Side-chain edits in an antibody Fv against a BlaI/MecI repressor

A protein surface that mixes acidic and basic side chains with exposed loop backbone is already well served by water. A binder must replace the hydrogen bonds it displaces there, while fitting the shape and accommodating the charges. That was the problem posed by this site on a bacterial transcriptional repressor of the BlaI/MecI family.

The target sequence: MKLRGKSKAIQISRPLGELEMEVMKAIWNKGEATGKEVWQEIKETRKSALTTVLTVMDRLSQKGFLGKSKVDGLLVYTPAITREHYTKQVAGKMLKDYMDLSSSSLIASFVDTLDELDPLQLKNLALLIEKKKKEGRRQA

The starting antibody Fv: VH: QVQLVQSGAEVKKPGASVKVSCKASGYTFTSYVLHWVRQAPGQGLEWMGYINPKYKRKKYNEKFKGKATMTSDTSASTAYMELSSLRSDDTAVYYCARLPTPGRIDAYWGQGTTVTVSS VL: DIVMTQSPSTLSASVGDRVTITCKASQSVSSALAWYQQKPGKAPKLLISDASKLQSGVPSRFSGSGSGTEFTLTISSLQPDDFATYFCQQVYEVPYTFGQGTKLEIK

Predicted starting complex, target first:
Amino acid sequence: MKLRGKSKAIQISRPLGELEMEVMKAIWNKGEATGKEVWQEIKETRKSALTTVLTVMDRLSQKGFLGKSKVDGLLVYTPAITREHYTKQVAGKMLKDYMDLSSSSLIASFVDTLDELDPLQLKNLALLIEKKKKEGRRQA
Amino acid sequence: QVQLVQSGAEVKKPGASVKVSCKASGYTFTSYVLHWVRQAPGQGLEWMGYINPKYKRKKYNEKFKGKATMTSDTSASTAYMELSSLRSDDTAVYYCARLPTPGRIDAYWGQGTTVTVSS
Amino acid sequence: DIVMTQSPSTLSASVGDRVTITCKASQSVSSALAWYQQKPGKAPKLLISDASKLQSGVPSRFSGSGSGTEFTLTISSLQPDDFATYFCQQVYEVPYTFGQGTKLEIK
Repeated sequence: MKLRGKSKAIQISRPLGELEMEVMKAIWNKGEATGKEVWQEIKETRKSALTTVLTVMDRLSQKGFLGKSKVDGLLVYTPAITREHYTKQVAGKMLKDYMDLSSSSLIASFVDTLDELDPLQLKNLALLIEKKKKEGRRQA
Repeated sequence: QVQLVQSGAEVKKPGASVKVSCKASGYTFTSYVLHWVRQAPGQGLEWMGYINPKYKRKKYNEKFKGKATMTSDTSASTAYMELSSLRSDDTAVYYCARLPTPGRIDAYWGQGTTVTVSS
Repeated sequence: DIVMTQSPSTLSASVGDRVTITCKASQSVSSALAWYQQKPGKAPKLLISDASKLQSGVPSRFSGSGSGTEFTLTISSLQPDDFATYFCQQVYEVPYTFGQGTKLEIK
């Protein structure tokens, strides 16, 4: 028997659209928010109608990115997925897609981009690579 | 250096009320919800609810509706929780906390306030 | 409400042992799961957020894994300082429920 409520695991096959991502960023930063509160933040950088923002937030809730509940008679949204979880899934999908095209070009471009943006993360990448090699070298 | 400093221990008789305070420092008070969590002696942790200090918006765990009242004073960077009509089973340590909900990766806990209800 | 069930309730182990504590959710909580350590008379201390993210200042012998409904906290080589009670908490949807706790006793 299926459980009621938000029991479905999120499957992220594609990056969120631009407005969807702006909504998620606003809610991640706020911790919990009404649609009006999200719209107030978004309108500082974009001209989107409140009704458009509400529609996007409802869609994100249906997809499992947001939870919603009533708080003091208002409909309030909370994030149901972390930035880190979203990033890992999207990055994993993108890497898989581009590895099929040219793995050497992808790897080179990623390392170059990372070095350019945040050289400290190159050290972290090296540590992750060593950890993964040890996990992958299990004895037969 | 985020700090949550709570008021001192309280001993109360059944039927009384108590108001626990939680003074925040080291961060912008209105940018984070504050949660309240209780722990009865020898028991686990129970989430009681949160308050959003920016909007004074409150979400209570249904178990504590009518028992707990959460408020905040932005000018003092302080959150409060009042427990009414105290009974012996309200004896517990009460914590305020910032919790690692999605969008937040850190947690900060007050030192706890022991409320003892005895005749 | 999402029920969080920890096992075991009490665990006895020796220094140097690898220990594993399990937390099961009554429905999926995605990766929105935290692990805490609590010593007597002290507030809980966050060890792991987002199922597997080790907090700053927490020894690397602690690790977390899992997603959806089943999560584990692992201590790779138990130290005397690890004597404590451990709690999981889902932070997926209100009310943000805790597991009942696991008391780790060192032999």

All structures and binding outcomes described here were computed, and none was measured. Binder residues carry VH or VL, residues without a chain label belong to the target, and numbering is sequential along each chain rather than by an antibody scheme.

In the starting model, VH V33, VH Y50, VH N52 and VH R57 gathered around target E32, while CDR-H3 lay against target P79 and T82 and the backbone of N29 and K30. The light chain met target S7, A80, T82 and H85. Each mutant was made from the best design so far and compared with it.

VH N52K ranked far lower than the starting design. In CDR-H2, the asparagine had hydrogen-bonded to target E32 and rested against it. Lysine might seem a natural partner for glutamate, but the mutant could not be placed reliably on the target, so its contacts were unknown. Possibly the longer chain did not fit a spot suited to a short amide, especially with VH R57 already supplying positive charge. The asparagine stayed.

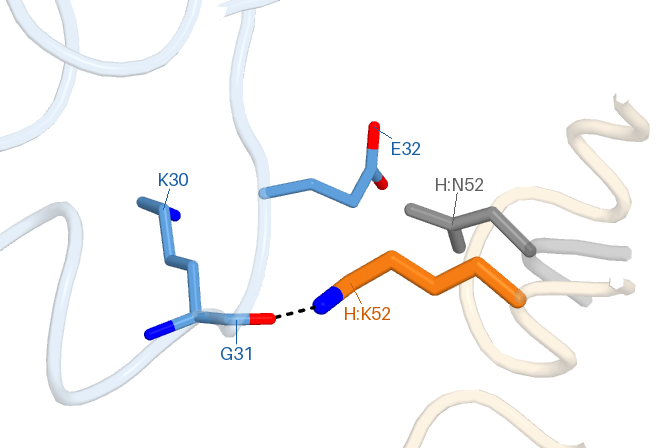
VH N52K is shown near target K30, G31 and E32, with the old side chain gray, the new one orange and target residues blue. Each close-up shows one of several predicted models, with close polar atoms joined by dashes; the discussion ignores those that don't recur across predictions.

VL S28R was predicted to be tolerated, with no gain. The serine in CDR-L1 had leaned on target S7, whereas the arginine only grazed A9. The added length and charge found no acidic partner, and the edit was not kept.

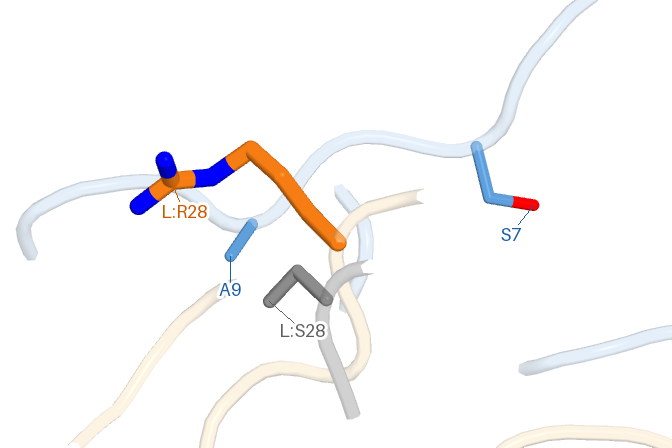
VL S28R is shown with target S7 and A9.

VL D50L scored level with the starting design. This CDR-L2 aspartate had hydrogen-bonded to target T82 but also sat near the negative charge of E84. Leucine kept the packing against T82 and removed both the bond and the likely repulsion, effects that may have cancelled. Elsewhere, VH R104 gained a bond to the backbone of target W28, while VH N52 and VH P102 lost some packing. The aspartate remained.

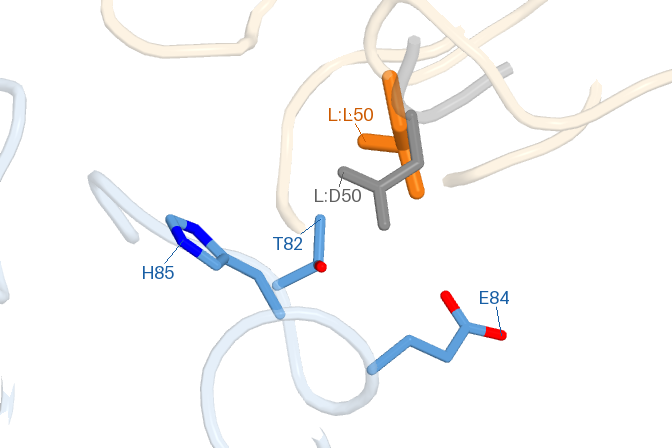
VL D50L is shown beside target T82, E84 and H85.

VL S30N outperformed the starting design in silico. The CDR-L1 serine had only brushed target A80 and H85. Asparagine hydrogen-bonded to the backbone of I10 and A80 and packed against I10. Its amide reaches farther than a serine hydroxyl and has separate donor and acceptor groups, which probably let it bridge target segments far apart in sequence. This mutant became the best design so far.

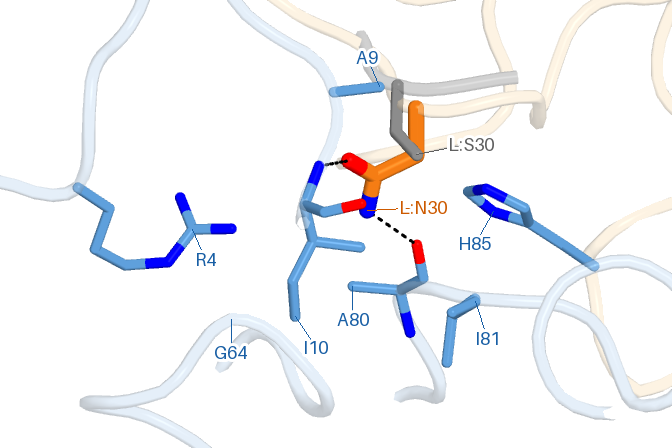
VL S30N is shown among target residues including I10, G64, A80 and H85.

VL Y92F ranked alongside the design carrying VL S30N. Tyrosine and phenylalanine both lay against target A80 from CDR-L3, suggesting that the ring made the contact and the hydroxyl added little. The edit was set aside.

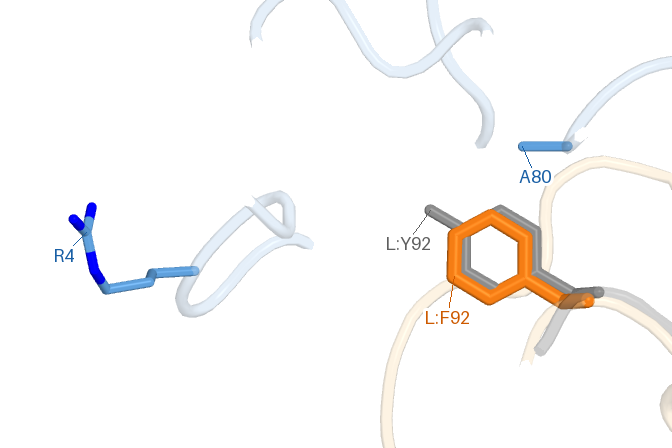
VL Y92F is shown with target R4 and A80.

VH V33L was neither a better nor a poorer predicted binder. Leucine in CDR-H1 touched target E32 just as valine had. Farther away, VL N30 picked up contact with target A9, and VH K59 lost its hydrogen bond to the backbone of target K70. The extra carbon brought no net benefit, so valine stayed.

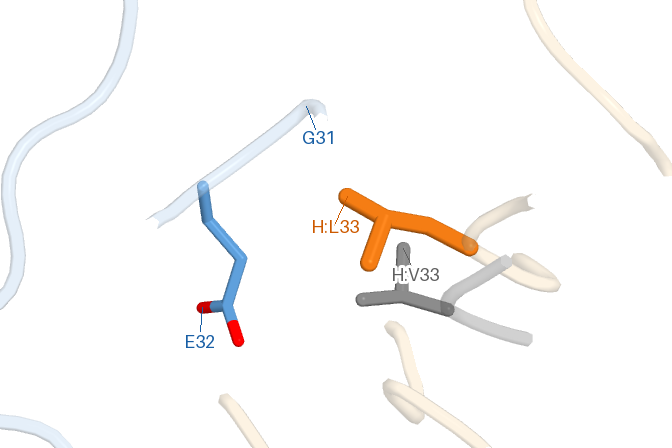
VH V33L is shown next to target G31 and E32.

VH R104F left the ranking essentially unchanged. The CDR-H3 arginine had donated hydrogen bonds to the backbone of target W28, N29 and K30, at the end of a helix. Phenylalanine cannot do that, but it settled against G31, and neighbouring VH G103 gained a backbone hydrogen bond with target R83. These new contacts may have made up for the old ones. The edit was not carried forward.

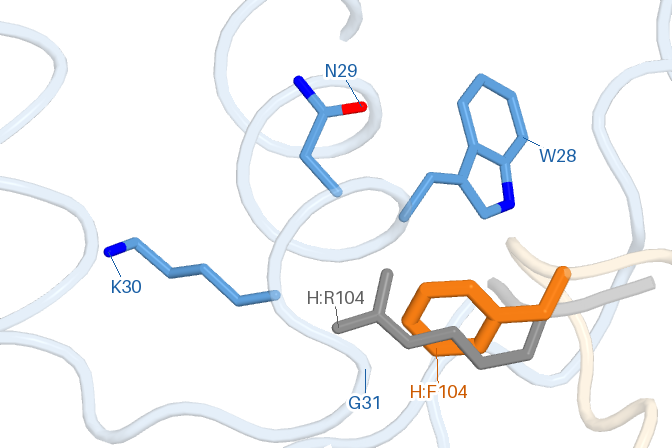
VH R104F is shown with target W28, N29, K30 and G31.

VL D50K was predicted to be damaging and was dropped. Lysine gave up the aspartate's hydrogen bond to target T82 and lay against T82 and E84 without forming a salt bridge. That lost bond alone was an unlikely cause, since leucine had lost it without penalty. A positive charge may have been poorly accommodated here, or may have shifted the pose: VH K59 lost its bond to the backbone of target K70, and VH P102 lost contact with target A80.

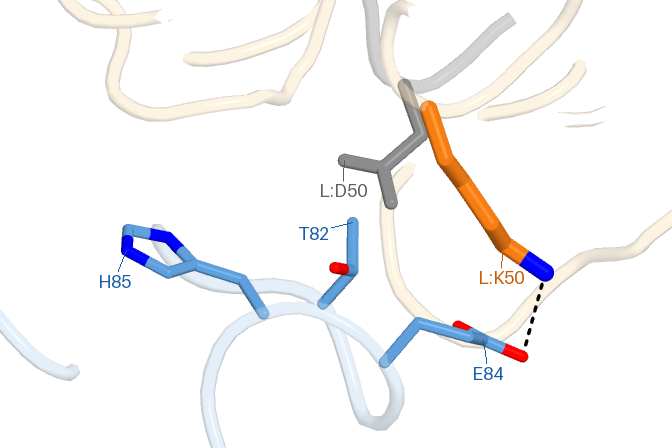
VL D50K is shown beside target T82, E84 and H85.

VL S28T scored about the same as the best design so far. With VL N30 in place, the serine had become more engaged, touching target S7 and K8 and hydrogen-bonding to the backbone of K6, K8 and A9. Threonine, which also carries a hydroxyl, kept the main-chain bond with K6 and the bond to K8, lost the one to A9, and packed against K6 and S7. VL N30 gained contact with target A9. The exchange appeared even, and serine was retained.

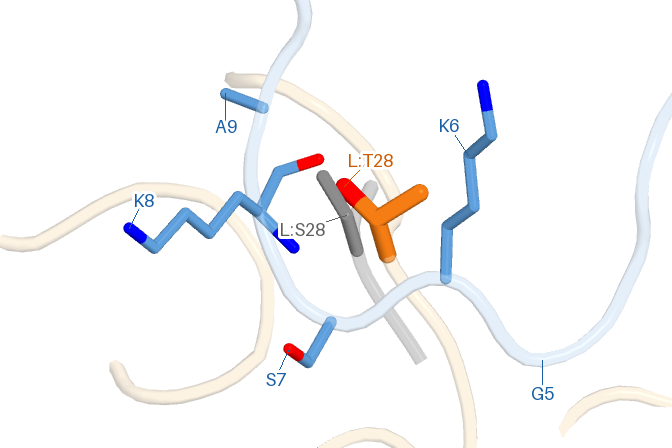
VL S28T is shown along the target segment from G5 to A9.

VH Y55W performed much like the best design so far in silico. Either aromatic side chain in this CDR-H2 position rested on target E37. The larger indole reached no additional partner, and the tyrosine stayed.

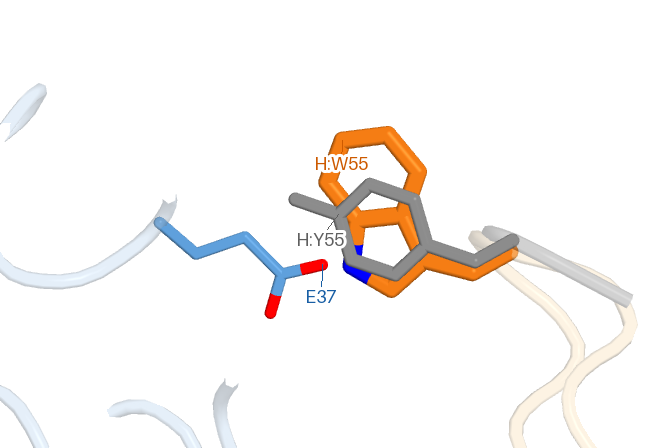
VH Y55W is shown with target E37.

VL S52D ranked neither higher nor lower. The CDR-L2 serine had made no consistent contact with the target, whereas aspartate formed a salt bridge with target K88. The new contact did not explain the flat result, although ion pairs often repay little more than the cost of pulling their charges from water. The edit was not kept.

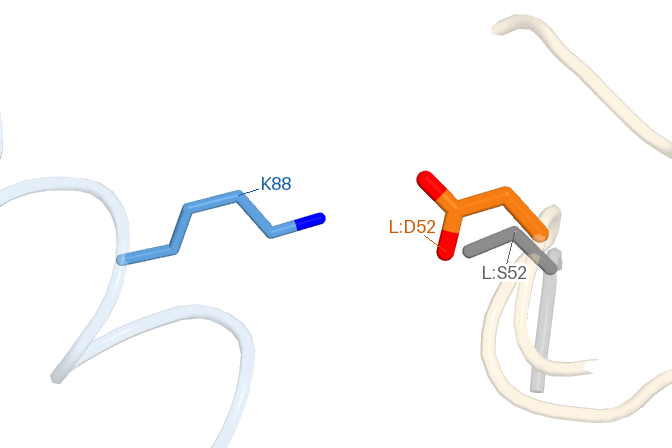
VL S52D is shown with target K88.

VL S31Y scored above the best design so far. By this stage the CDR-L1 serine was simply resting against target H85. Tyrosine preserved that contact, extended the packing to A9 and hydrogen-bonded to Q89. Its ring probably filled space that serine had left open while carrying a hydroxyl out to a more distant partner. In addition, VL D50 gained a hydrogen bond to target H85 and VH R57 met target D72, although VH N52 lost its packing against target E32. The edit was carried forward with VL S30N.

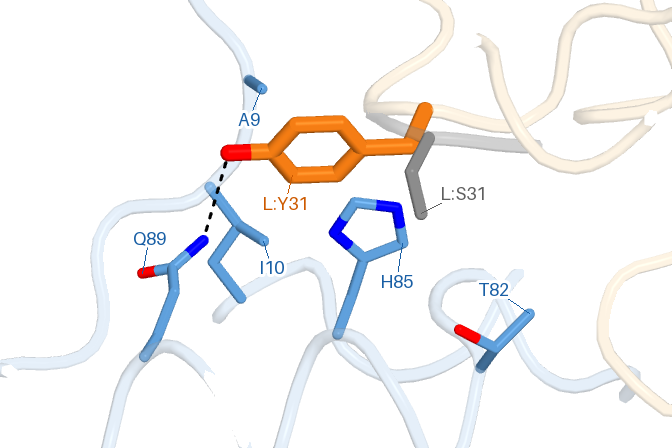
VL S31Y is shown among target A9, I10, T82, H85 and Q89.

VH I105L was predicted to be tolerated but offered no advantage. The CDR-H3 isoleucine had skimmed target T82 and E84, and leucine sat more firmly on T82. However, VH P102 lost its own contact with that threonine, and VH R104 traded its bond to the backbone of target W28 for contact with G31. The loop seemed merely to redistribute its contacts, and isoleucine remained.

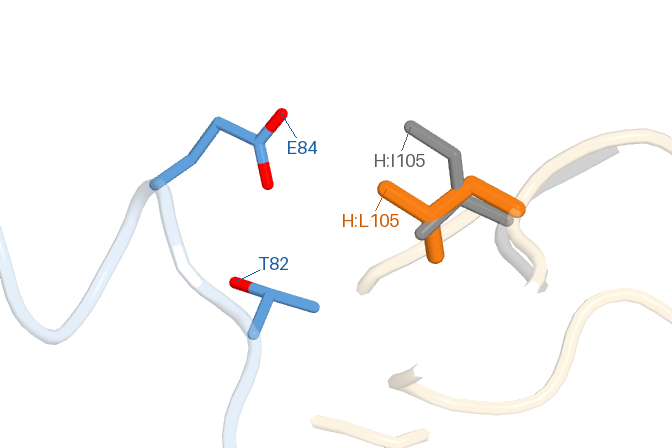
VH I105L is shown near target T82 and E84.

VL Y92F, now made in the presence of VL Y31, ranked about level with the best design so far. This time phenylalanine lay against target L3 instead of the tyrosine's partner, A80. The hydroxyl thus looked dispensable in both backgrounds, but removing it gained nothing, and tyrosine was kept.

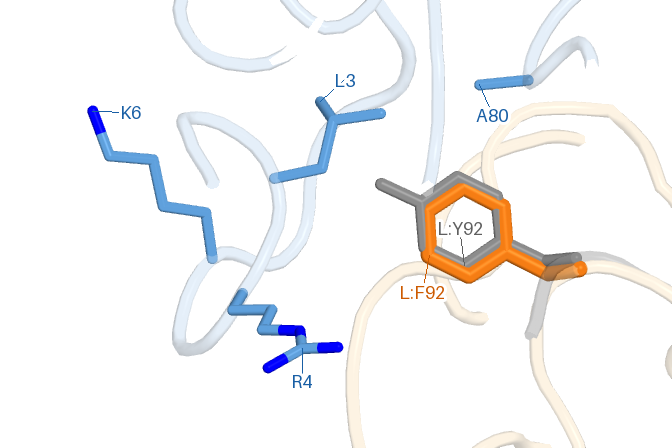
VL Y92F is shown with target L3, R4, K6 and A80.

VH P102G was a comparable predicted binder. The proline had nestled against target P79, A80, I81 and T82, while glycine made only glancing contact with G31 and P79. VH R104 also lost its bond to the backbone of target W28. Less packing and a more flexible CDR-H3 would ordinarily carry a cost, so the contacts did not account for this outcome. The proline stayed.

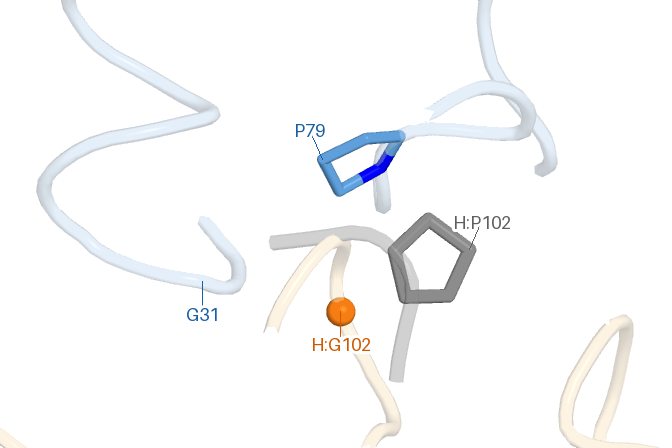
VH P102G is shown near target G31 and P79, with the old binder laid onto the new pose.

The best design overall was VL S30N + VL S31Y, which ranked far higher than the start and had a confidently predicted interface.

Its sequence: VH: QVQLVQSGAEVKKPGASVKVSCKASGYTFTSYVLHWVRQAPGQGLEWMGYINPKYKRKKYNEKFKGKATMTSDTSASTAYMELSSLRSDDTAVYYCARLPTPGRIDAYWGQGTTVTVSS VL: DIVMTQSPSTLSASVGDRVTITCKASQSVNYALAWYQQKPGKAPKLLISDASKLQSGVPSRFSGSGSGTEFTLTISSLQPDDFATYFCQQVYEVPYTFGQGTKLEIK

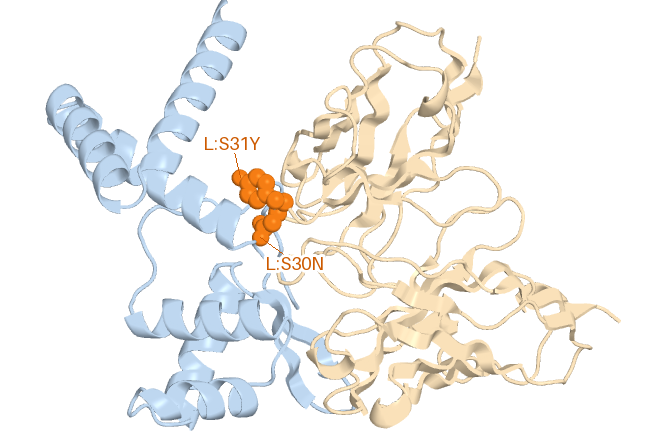
The whole final complex is shown with the target pale blue, the binder pale orange and the side chains that differ from the start as orange spheres.

Against this target, the predictions favored neutral CDR-L1 side chains long enough both to pack and to hydrogen-bond. That meant an amide at VL 30 for the backbone of target I10, G64 and A80, and a hydroxyl-bearing ring at VL 31 for target A9, H85 and Q89. On the heavy chain, they favored keeping the short amide of VH N52 at target E32. VH Y50 also bonded to that glutamate, and VH R57 formed salt bridges with target E32 and E37, but neither was edited, so their importance rested on the modelled contacts alone.

The models were permissive about similar side chains at VH 33, VH 55, VH 105 and VL 92, and even about the larger changes tried at VH 102, VH 104, VL 28 and VL 52. VL 50 accepted aspartate or leucine against target T82. What the predictions argued against was lysine at VH 52 or VL 50, despite a nearby target glutamate in each case. At this site they rewarded reach and hydrogen bonding in CDR-L1, and none of the added charges improved the ranking.